# Editing a minibinder against a bacterial pyrophosphokinase

The target is bacterial 2-amino-4-hydroxy-6-hydroxymethyldihydropteridine pyrophosphokinase.

Target sequence: MSKMIEISISLGSNINPKNNLIKANELIREKFNFIDSSNIYSSKSAGFQGNDFLNQVTICSTNLKFDKVITTLKEIESFMGRKKEKKKFSDRLIDLDLLTYGNEIIENNGKEVPHKDIEKYSFVLVPLAEVLPNNIHPKLGLSFVNLLEIKNFESEVTKLS

Starting minibinder: PNFNMEPVLYQTEKYLEDIVEMEGDPEAAREYAEDLGEFLREVMREGADPYKILEVIEEQLEEHPNELIEELKEVVEEFIKEEGQ

Structure prediction before any mutation:
């Protein structure tokens, strides 16, 4: 019997971002067993003139191995955001990052869980701590809400309502 | 303090990952890298901290050496040198 593993996925977009977050979640639900999503959070993209960046964390369960989860998320990104023609430098349609794979610590082929972005970006940790406040970061030994409390992020995220 | 660095650093990380993934199409990768160089110049002119951007570039080079990314490192280094004058 395959074991079900809880995963957390970071979603980010700055091109038609609300619609692209919705579409990405629809595709995620096709591939994984949906559990919950955070509220959507907004932050400024670049300078005071940049596009807003929207972020969300979605929790699923799966019987897929780590490497297959990674390739599945890449396939969703490619389906949504990349045209057949040469990619031009522009805003990205969707970014999907695997934040956690159960309580495992894995580093393989340039990908790792728990994801480094959990410690680096408020727009990742804030929504993660919303949906998994009491889950423990397997490497740091702190719950995500406690990690958020001790981090002193310089930037602000705004919950959208 | 007057510039939100998190989206700039995150976007830079993702753009650098794109360049690595484009190694099968060197002409497209070069165009992409040139566009990223212009983006980096613009954000640094607007107040982004070039030393934090350098850290992101250096982390990527440690994981995956890449000549186009070395050129982007030089873009940031040249900005720092010009600001010091």
């Amino acid at each position: 019997m395959s074991k079900m593993i809880e995963i957390s996925i970071s979603l980010g977009s700055n091109i038609n971002p609300k619609n692209n977050l919705i579409k990405a979640n629809e595709l995620i639900r096709e591939k994984f067993n949906f559990i919950d999503s955070s509220n959507i959070y907004s932050s400024k993209s670049a300078g005071f003139q940049g596009n807003d960046f929207l972020n969300q964390v979605t929790i699923c369960s799966t019987n897929l191995k780590f490497d297959k989860v990674i390739t599945t998320l890449k396939e969703i990104e490619s389906f949504m955001g990349r045209k057949k023609e040469k990619k031009k430098f522009s805003d990205r349609l969707i970014d999907l990052d695997l934040l956690t794979y159960g309580n495992e610590i894995i580093e393989n082929n340039g990908k790792e869980v728990p994801h480094k972005d959990i410690e680096k970006y408020s727009f990742v940790l804030v929504p993660l701590a919303e949906v998994l406040p009491n889950n423990i970061h397997p490497k740091l030994g702190l719950s995500f809400v406690n990690l958020l409390e001790i981090k002193n992020f310089e930037s602000e995220v705004t919950k959208l309502s | 303090p007057n510039f939100n660095m998190e989206p700039v650093l995150y976007q830079t990380e993702k753009y650098l990952e794109d360049i690595v993934e484009m190694e099968g199409d060197p002409e497209a990768a070069r165009e992409y890298a040139e566009d990223l160089g212009e983006f980096l110049r613009e954000v640094m002119r607007e107040g982004a901290d070039p030393y934090k951007i350098l850290e992101v570039i250096e982390e990527q080079l440690e994981e995956h050496p890449n000549e186009l990314i070395e050129e982007l490192k030089e873009v940031v280094e040249e900005f720092i040198k010009e600001e010091g004058q």

All structures and binding outcomes here are computed predictions, not laboratory measurements.

## 1. Q11F/Y15N/D35E

In the starting binder, our first incumbent, Gln11 on helix 1 grazes target Asn14. Binder Tyr15 rests against target Phe89 and Arg92, and Asp35 on binder helix 2 also meets Phe89. What is the expected effect of Q11F/Y15N/D35E?

Result: Binding is likely comparable, so the incumbent stays.

Phe11 contacts target Asn14, Phe53, Phe89 and Arg92, Asn15 still meets Phe89, and Glu35 pairs with target Lys88. The added contacts bring no net gain, though opposing effects could be cancelling.

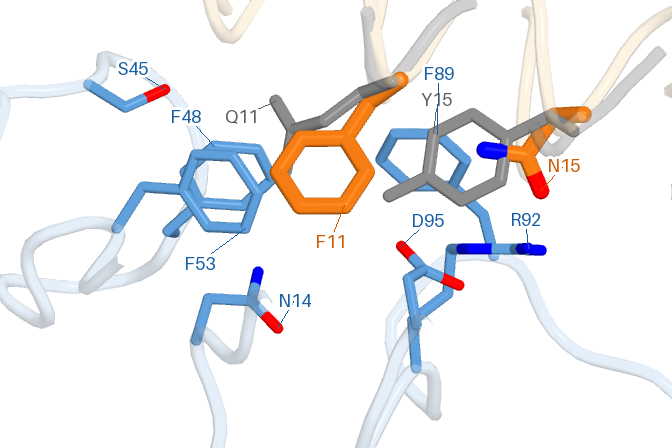
Q11F and Y15N near target Phe53, Phe89 and Arg92, with old side chains gray, new ones orange and target residues blue. The close-ups each come from a single predicted structure, whose polar contacts are dashed; the discussion ignores those that don't recur across predictions.

## 2. K14G

Binder Lys14 lies against target Arg92 and forms a salt bridge with Asp97, on a target strand. Is binding weaker or stronger with K14G?

Result: Weaker, by prediction.

Gly14 loses the bridge and only brushes Arg92. The missing charge pair probably matters, and glycine may also loosen the helix.

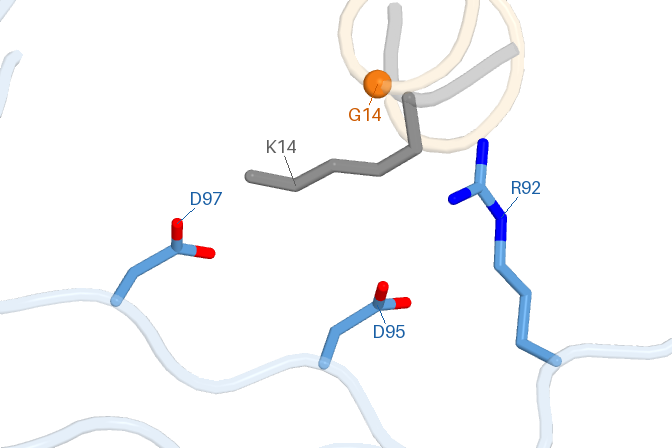
K14G beside target Arg92, Asp95 and Asp97.

## 3. E13D

Binder Glu13 pairs with target Lys120 and hydrogen-bonds to target Tyr121, but sits near the target's similarly charged Asp117. How does E13D compare with the incumbent?

Result: Its predicted affinity is a close match, and Glu13 stays.

The shorter Asp13 makes no lasting contact. Losing attraction and repulsion together may roughly balance out.

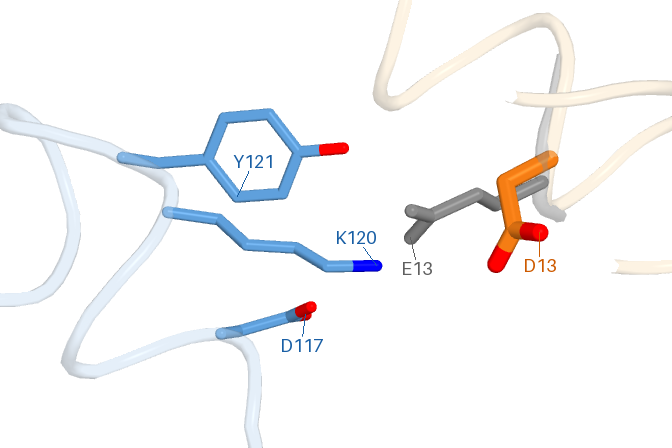
E13D beside target Asp117, Lys120 and Tyr121.

## 4. Y15K

Binder Tyr15 leans on Phe89 and Arg92 in a target loop. Would the Y15K candidate bind less well?

Result: No, it is predicted to bind better and becomes the incumbent.

Lys15 forms a salt bridge with target Asp91, while binder Leu36 and Phe39 come away from Phe89. The gain may reflect the new charge pair, less crowding of the loop, or both.

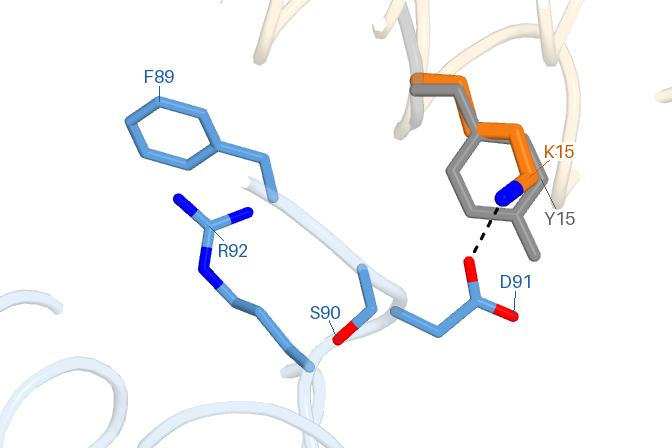
Y15K beside target Phe89, Asp91 and Arg92.

## 5. E6G/E13M/K14Y

Binder Glu6 nestles against target Tyr121, Ser122 and Phe123, hydrogen-bonding to Ser122 and Ser155. Binder Glu13 and Lys14 pair with target Lys120 and Asp97, respectively. Does E6G/E13M/K14Y make a stronger or weaker candidate?

Result: Far weaker, the prediction suggests.

No reliable binding arrangement emerges, so the new contacts are unknown. Removing several polar anchors from helix 1 is a plausible cause, but the blame cannot be divided among the edits.

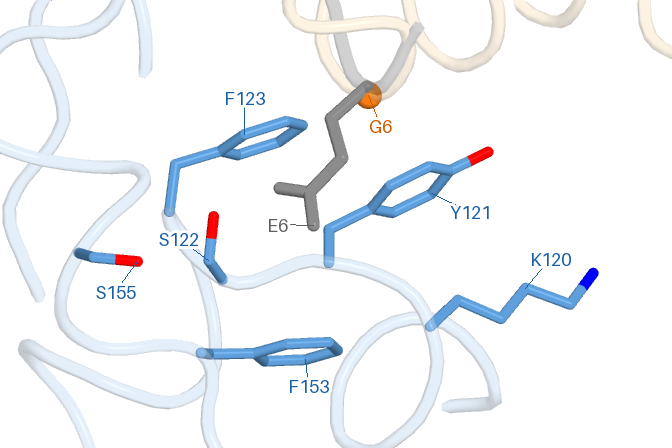
E6G near target Tyr121, Ser122, Phe123 and Ser155.

## 6. N4S/E13Q

Asn4, in the binder's opening loop, hydrogen-bonds to target Ser155. Binder Glu13 still lies among target Asp117, Lys120 and Tyr121. Would N4S/E13Q disrupt binding?

Result: No, it enhances predicted binding, and both edits carry forward.

Ser4 hydrogen-bonds to target Glu156 and, backbone to backbone, to target Lys44. Neutral Gln13 gives up the salt bridge but hydrogen-bonds to both Asp117 and Tyr121. Keeping glutamate's reach without its repulsion may help, though neither edit is tested alone.

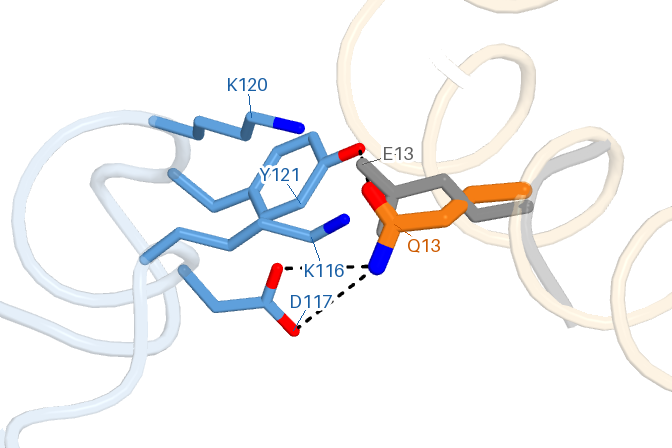
E13Q beside target Asp117, Lys120 and Tyr121.

## 7. P7V

Pro7, early in binder helix 1, touches target Ser43, Phe53 and Phe123. What should we expect from P7V?

Result: Predicted binding is comparable, so Pro7 stays.

Val7 keeps both aromatic contacts and trades Ser43 for target Ser45 and Ala46. The backbone bond from binder Ser4 moves to Ser45. Either small nonpolar residue seems to suit this patch.

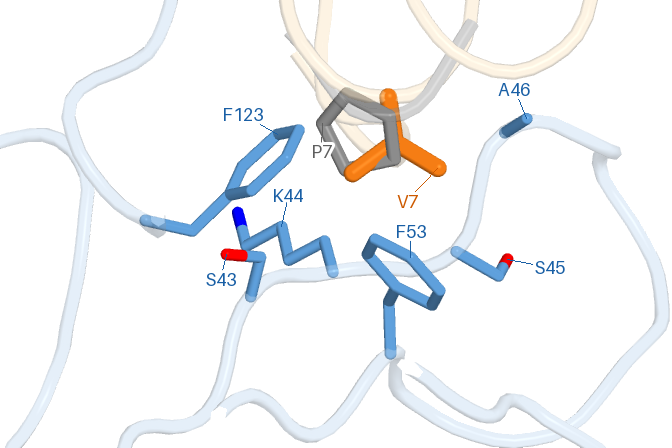
P7V among target Ser43, Ser45, Ala46, Phe53 and Phe123.

## 8. Q11L/K15H/E42M

Binder Gln11 skims target Asn14, Lys15 pairs with target Asp91, and Glu42 on helix 2 touches target Phe48. Weaker or stronger with Q11L/K15H/E42M?

Result: Weaker, as modelled.

Leu11 hardly reaches target Phe53, and Met42 keeps the Phe48 contact. His15 exchanges the salt bridge for contact with target Phe89. That reverses the trade seen in candidate 4, making it a reasonable but unproven suspect.

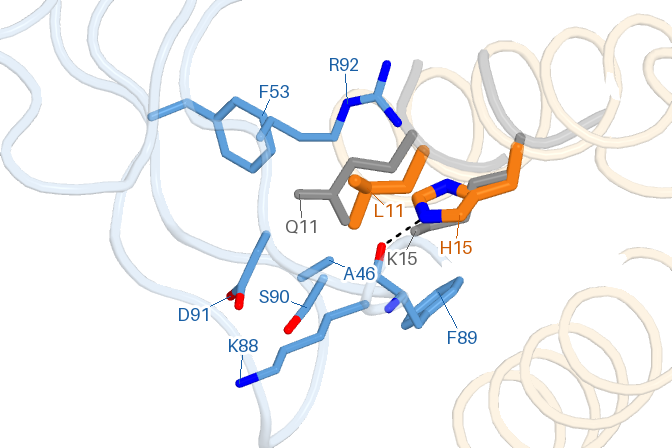
K15H and Q11L near target Phe53, Phe89 and Asp91.

## 9. P7V/K15G/L36G

Binder Pro7 meets target Ser43, Phe53 and Phe123, and Lys15 bridges to target Asp91. Leu36 on binder helix 2 has no steady target partner. How does P7V/K15G/L36G compare?

Result: It outperforms the incumbent in predicted affinity and replaces it.

Val7 sits against target Ser45, Ala46 and Phe53, and binder Pro1 gains a backbone hydrogen bond to target Lys44. Both glycines only graze target Phe89. Since P7V alone changes little, the glycines probably contribute, perhaps by making room for that target loop.

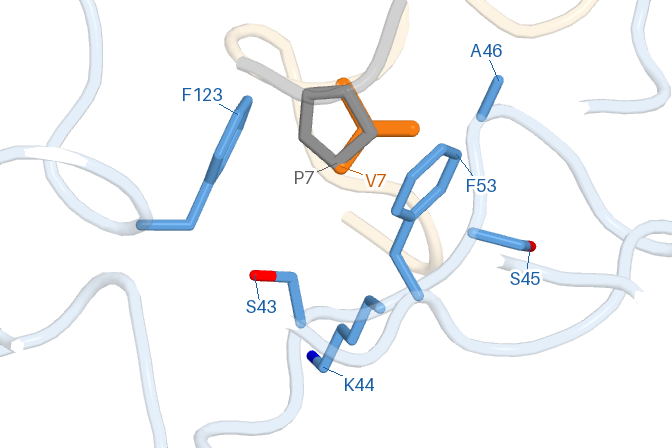
P7V near target Lys44, Ser45, Ala46 and Phe53.

## 10. V7E/G15F/E59Y

Binder Val7 contacts target Ser45, Ala46 and Phe53, Gly15 skims target Phe89 and Arg92, and Glu59 on helix 3 pairs with target Lys120. Is V7E/G15F/E59Y a stronger or weaker candidate?

Result: Much weaker, according to the prediction.

Glu7 retains only Phe53, Phe15 presses on Phe89, and Tyr59 swaps its salt bridge for contact with target Lys116. Charge on a largely nonpolar patch, bulk beside the loop and a lost ion pair could each contribute.

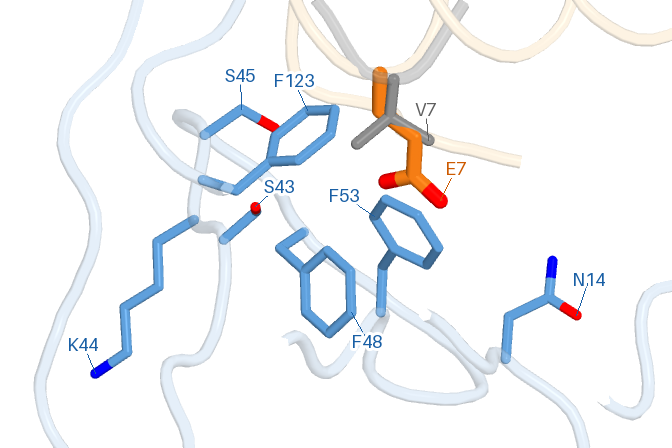
V7E near target Ser45, Phe53 and Phe123.

## 11. G15E/G36I

Binder Gly15 and Gly36 scarcely touch target Phe89. Would G15E/G36I disrupt binding?

Result: Yes, predicted binding is severely disrupted.

Both new side chains meet Phe89, and Glu15 even forms a salt bridge with target Arg92. However, binder Tyr32 loses its hydrogen bond to Arg92 and its contact with target Lys88. Filling this space may push the loop out of a better arrangement.

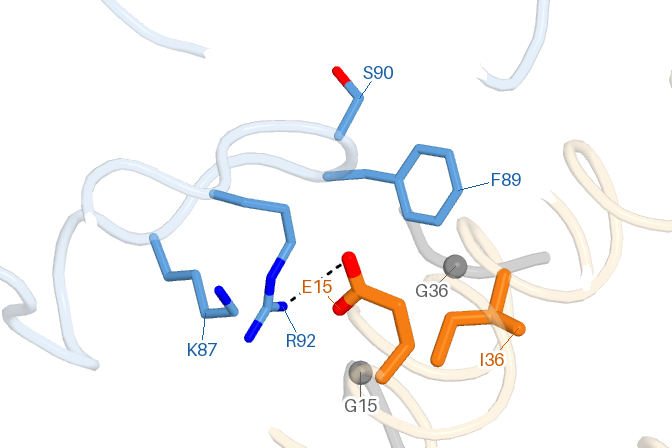
G15E and G36I beside target Phe89 and Arg92.

## 12. I19F

Ile19 on binder helix 1 makes only glancing contact with target Phe89. What is the expected outcome of I19F?

Result: Binding is likely comparable, and the incumbent stays.

Phe19 is just as peripheral, which may explain why the larger ring is tolerated without benefit.

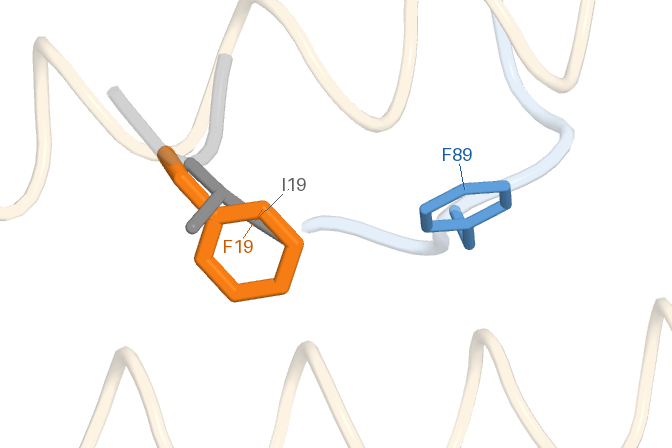
I19F near target Phe89.

## 13. S4M/E21R/E63K

Binder Ser4 touches target Lys44 and bonds to the backbone of target Ser45. Binder Glu21 and Glu63 pair with target Lys74 and Lys116, respectively. Weaker or stronger with S4M/E21R/E63K?

Result: Neither, by prediction, so the edits are dropped.

Met4 touches target Ser43 and Ser155 and makes a backbone bond with Lys44. Both salt bridges vanish, and Arg21 faces the positive target Lys74 and Lys111. The contacts do not readily explain the tie: those bridges may matter little, or Met4 may compensate.

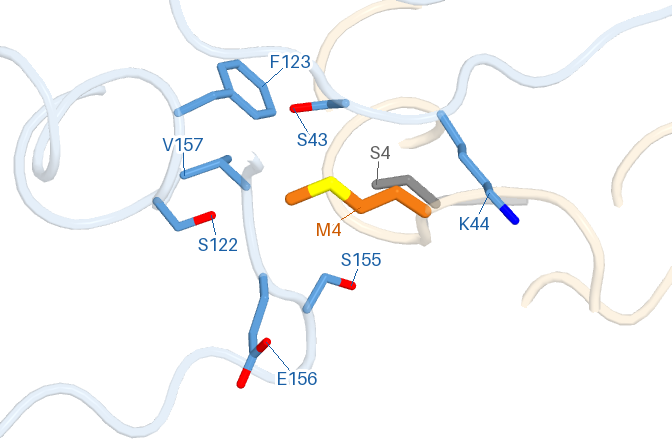
S4M near target Ser43, Lys44 and Ser155.

## 14. Y10A/Q13F/E59R

Binder Tyr10 sits among target Phe53, Tyr121 and Phe123 and hydrogen-bonds to target Asp95. Binder Gln13 bonds to target Asp117 and Tyr121, while Glu59 pairs with target Lys120. How does Y10A/Q13F/E59R compare?

Result: Its computed affinity falls short of the incumbent's.

Ala10 loses Phe53 and Asp95, Phe13 finds no stable partner, and Arg59 puts positive charge near Lys120. Any of these could account for the decline.

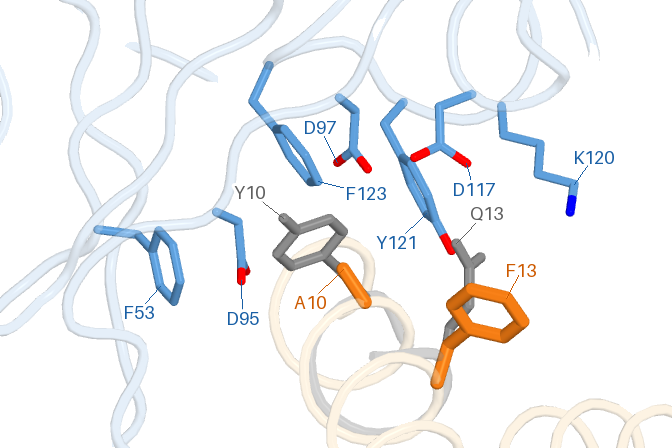
Y10A and Q13F near target Phe53, Asp95, Asp117 and Tyr121.

## 15. N2K/G36L

Binder Asn2 lightly touches target Gly47, and binder Gly36 grazes target Phe89. Would the N2K/G36L candidate bind less well?

Result: Yes, it is expected to bind less well.

Lys2 only brushes target Lys44 and Ser45, while Leu36 rests against Phe89. Binder Pro1 and Ser4 lose their backbone bonds to Lys44 and Ser45. Renewed crowding at Phe89 or a disturbed opening loop could be responsible.

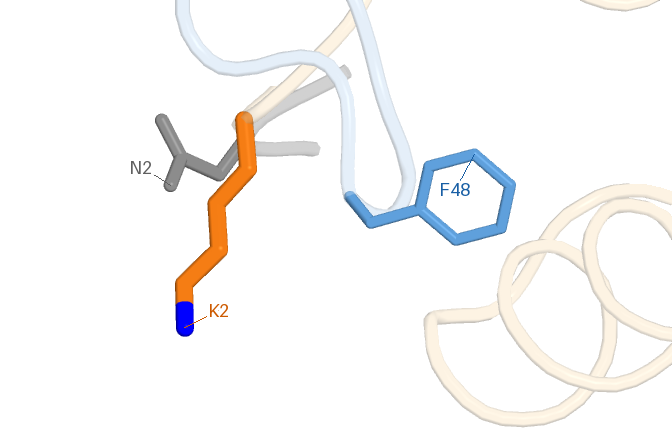
N2K with target Phe48.

## What this target wants from a binder

The best design is candidate 9, which carries N4S/P7V/E13Q/Y15G/L36G relative to the start and is predicted to bind far better.

Final sequence: PNFSMEVVLYQTQKGLEDIVEMEGDPEAAREYAEDGGEFLREVMREGADPYKILEVIEEQLEEHPNELIEELKEVVEEFIKEEGQ

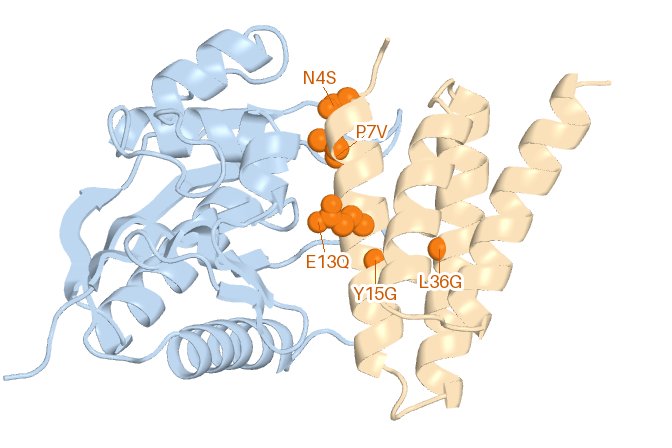
The final complex, with the target pale blue, the binder pale orange and side chains that differ from the start as orange spheres.

The predictions favor an interface carried by binder helix 1. Glu6 hydrogen-bonds to target Ser122, Tyr10 fits among the target's aromatic rings, and Lys14 supplies a positive partner for target Asp97. Of these, only Lys14 is tested alone. Binder Asp18, never edited, pairs with target Lys87 and Arg92.

Around that core, they favor a neutral hydrogen-bonding side chain at binder position 13, a small nonpolar one at 7, and an opening loop that bonds through its backbone to target Lys44 or Ser45. Glycines at binder positions 15 and 36 appear to leave room for the target's Phe89 loop, which binder Tyr32, Asp35 and Phe39 hold instead.

The changes to avoid, judging mostly from combined edits, are stripping helix 1 of its polar anchors, placing an acid at position 7, and refilling positions 15 and 36. Extra contacts at those last two positions can accompany much weaker predicted binding.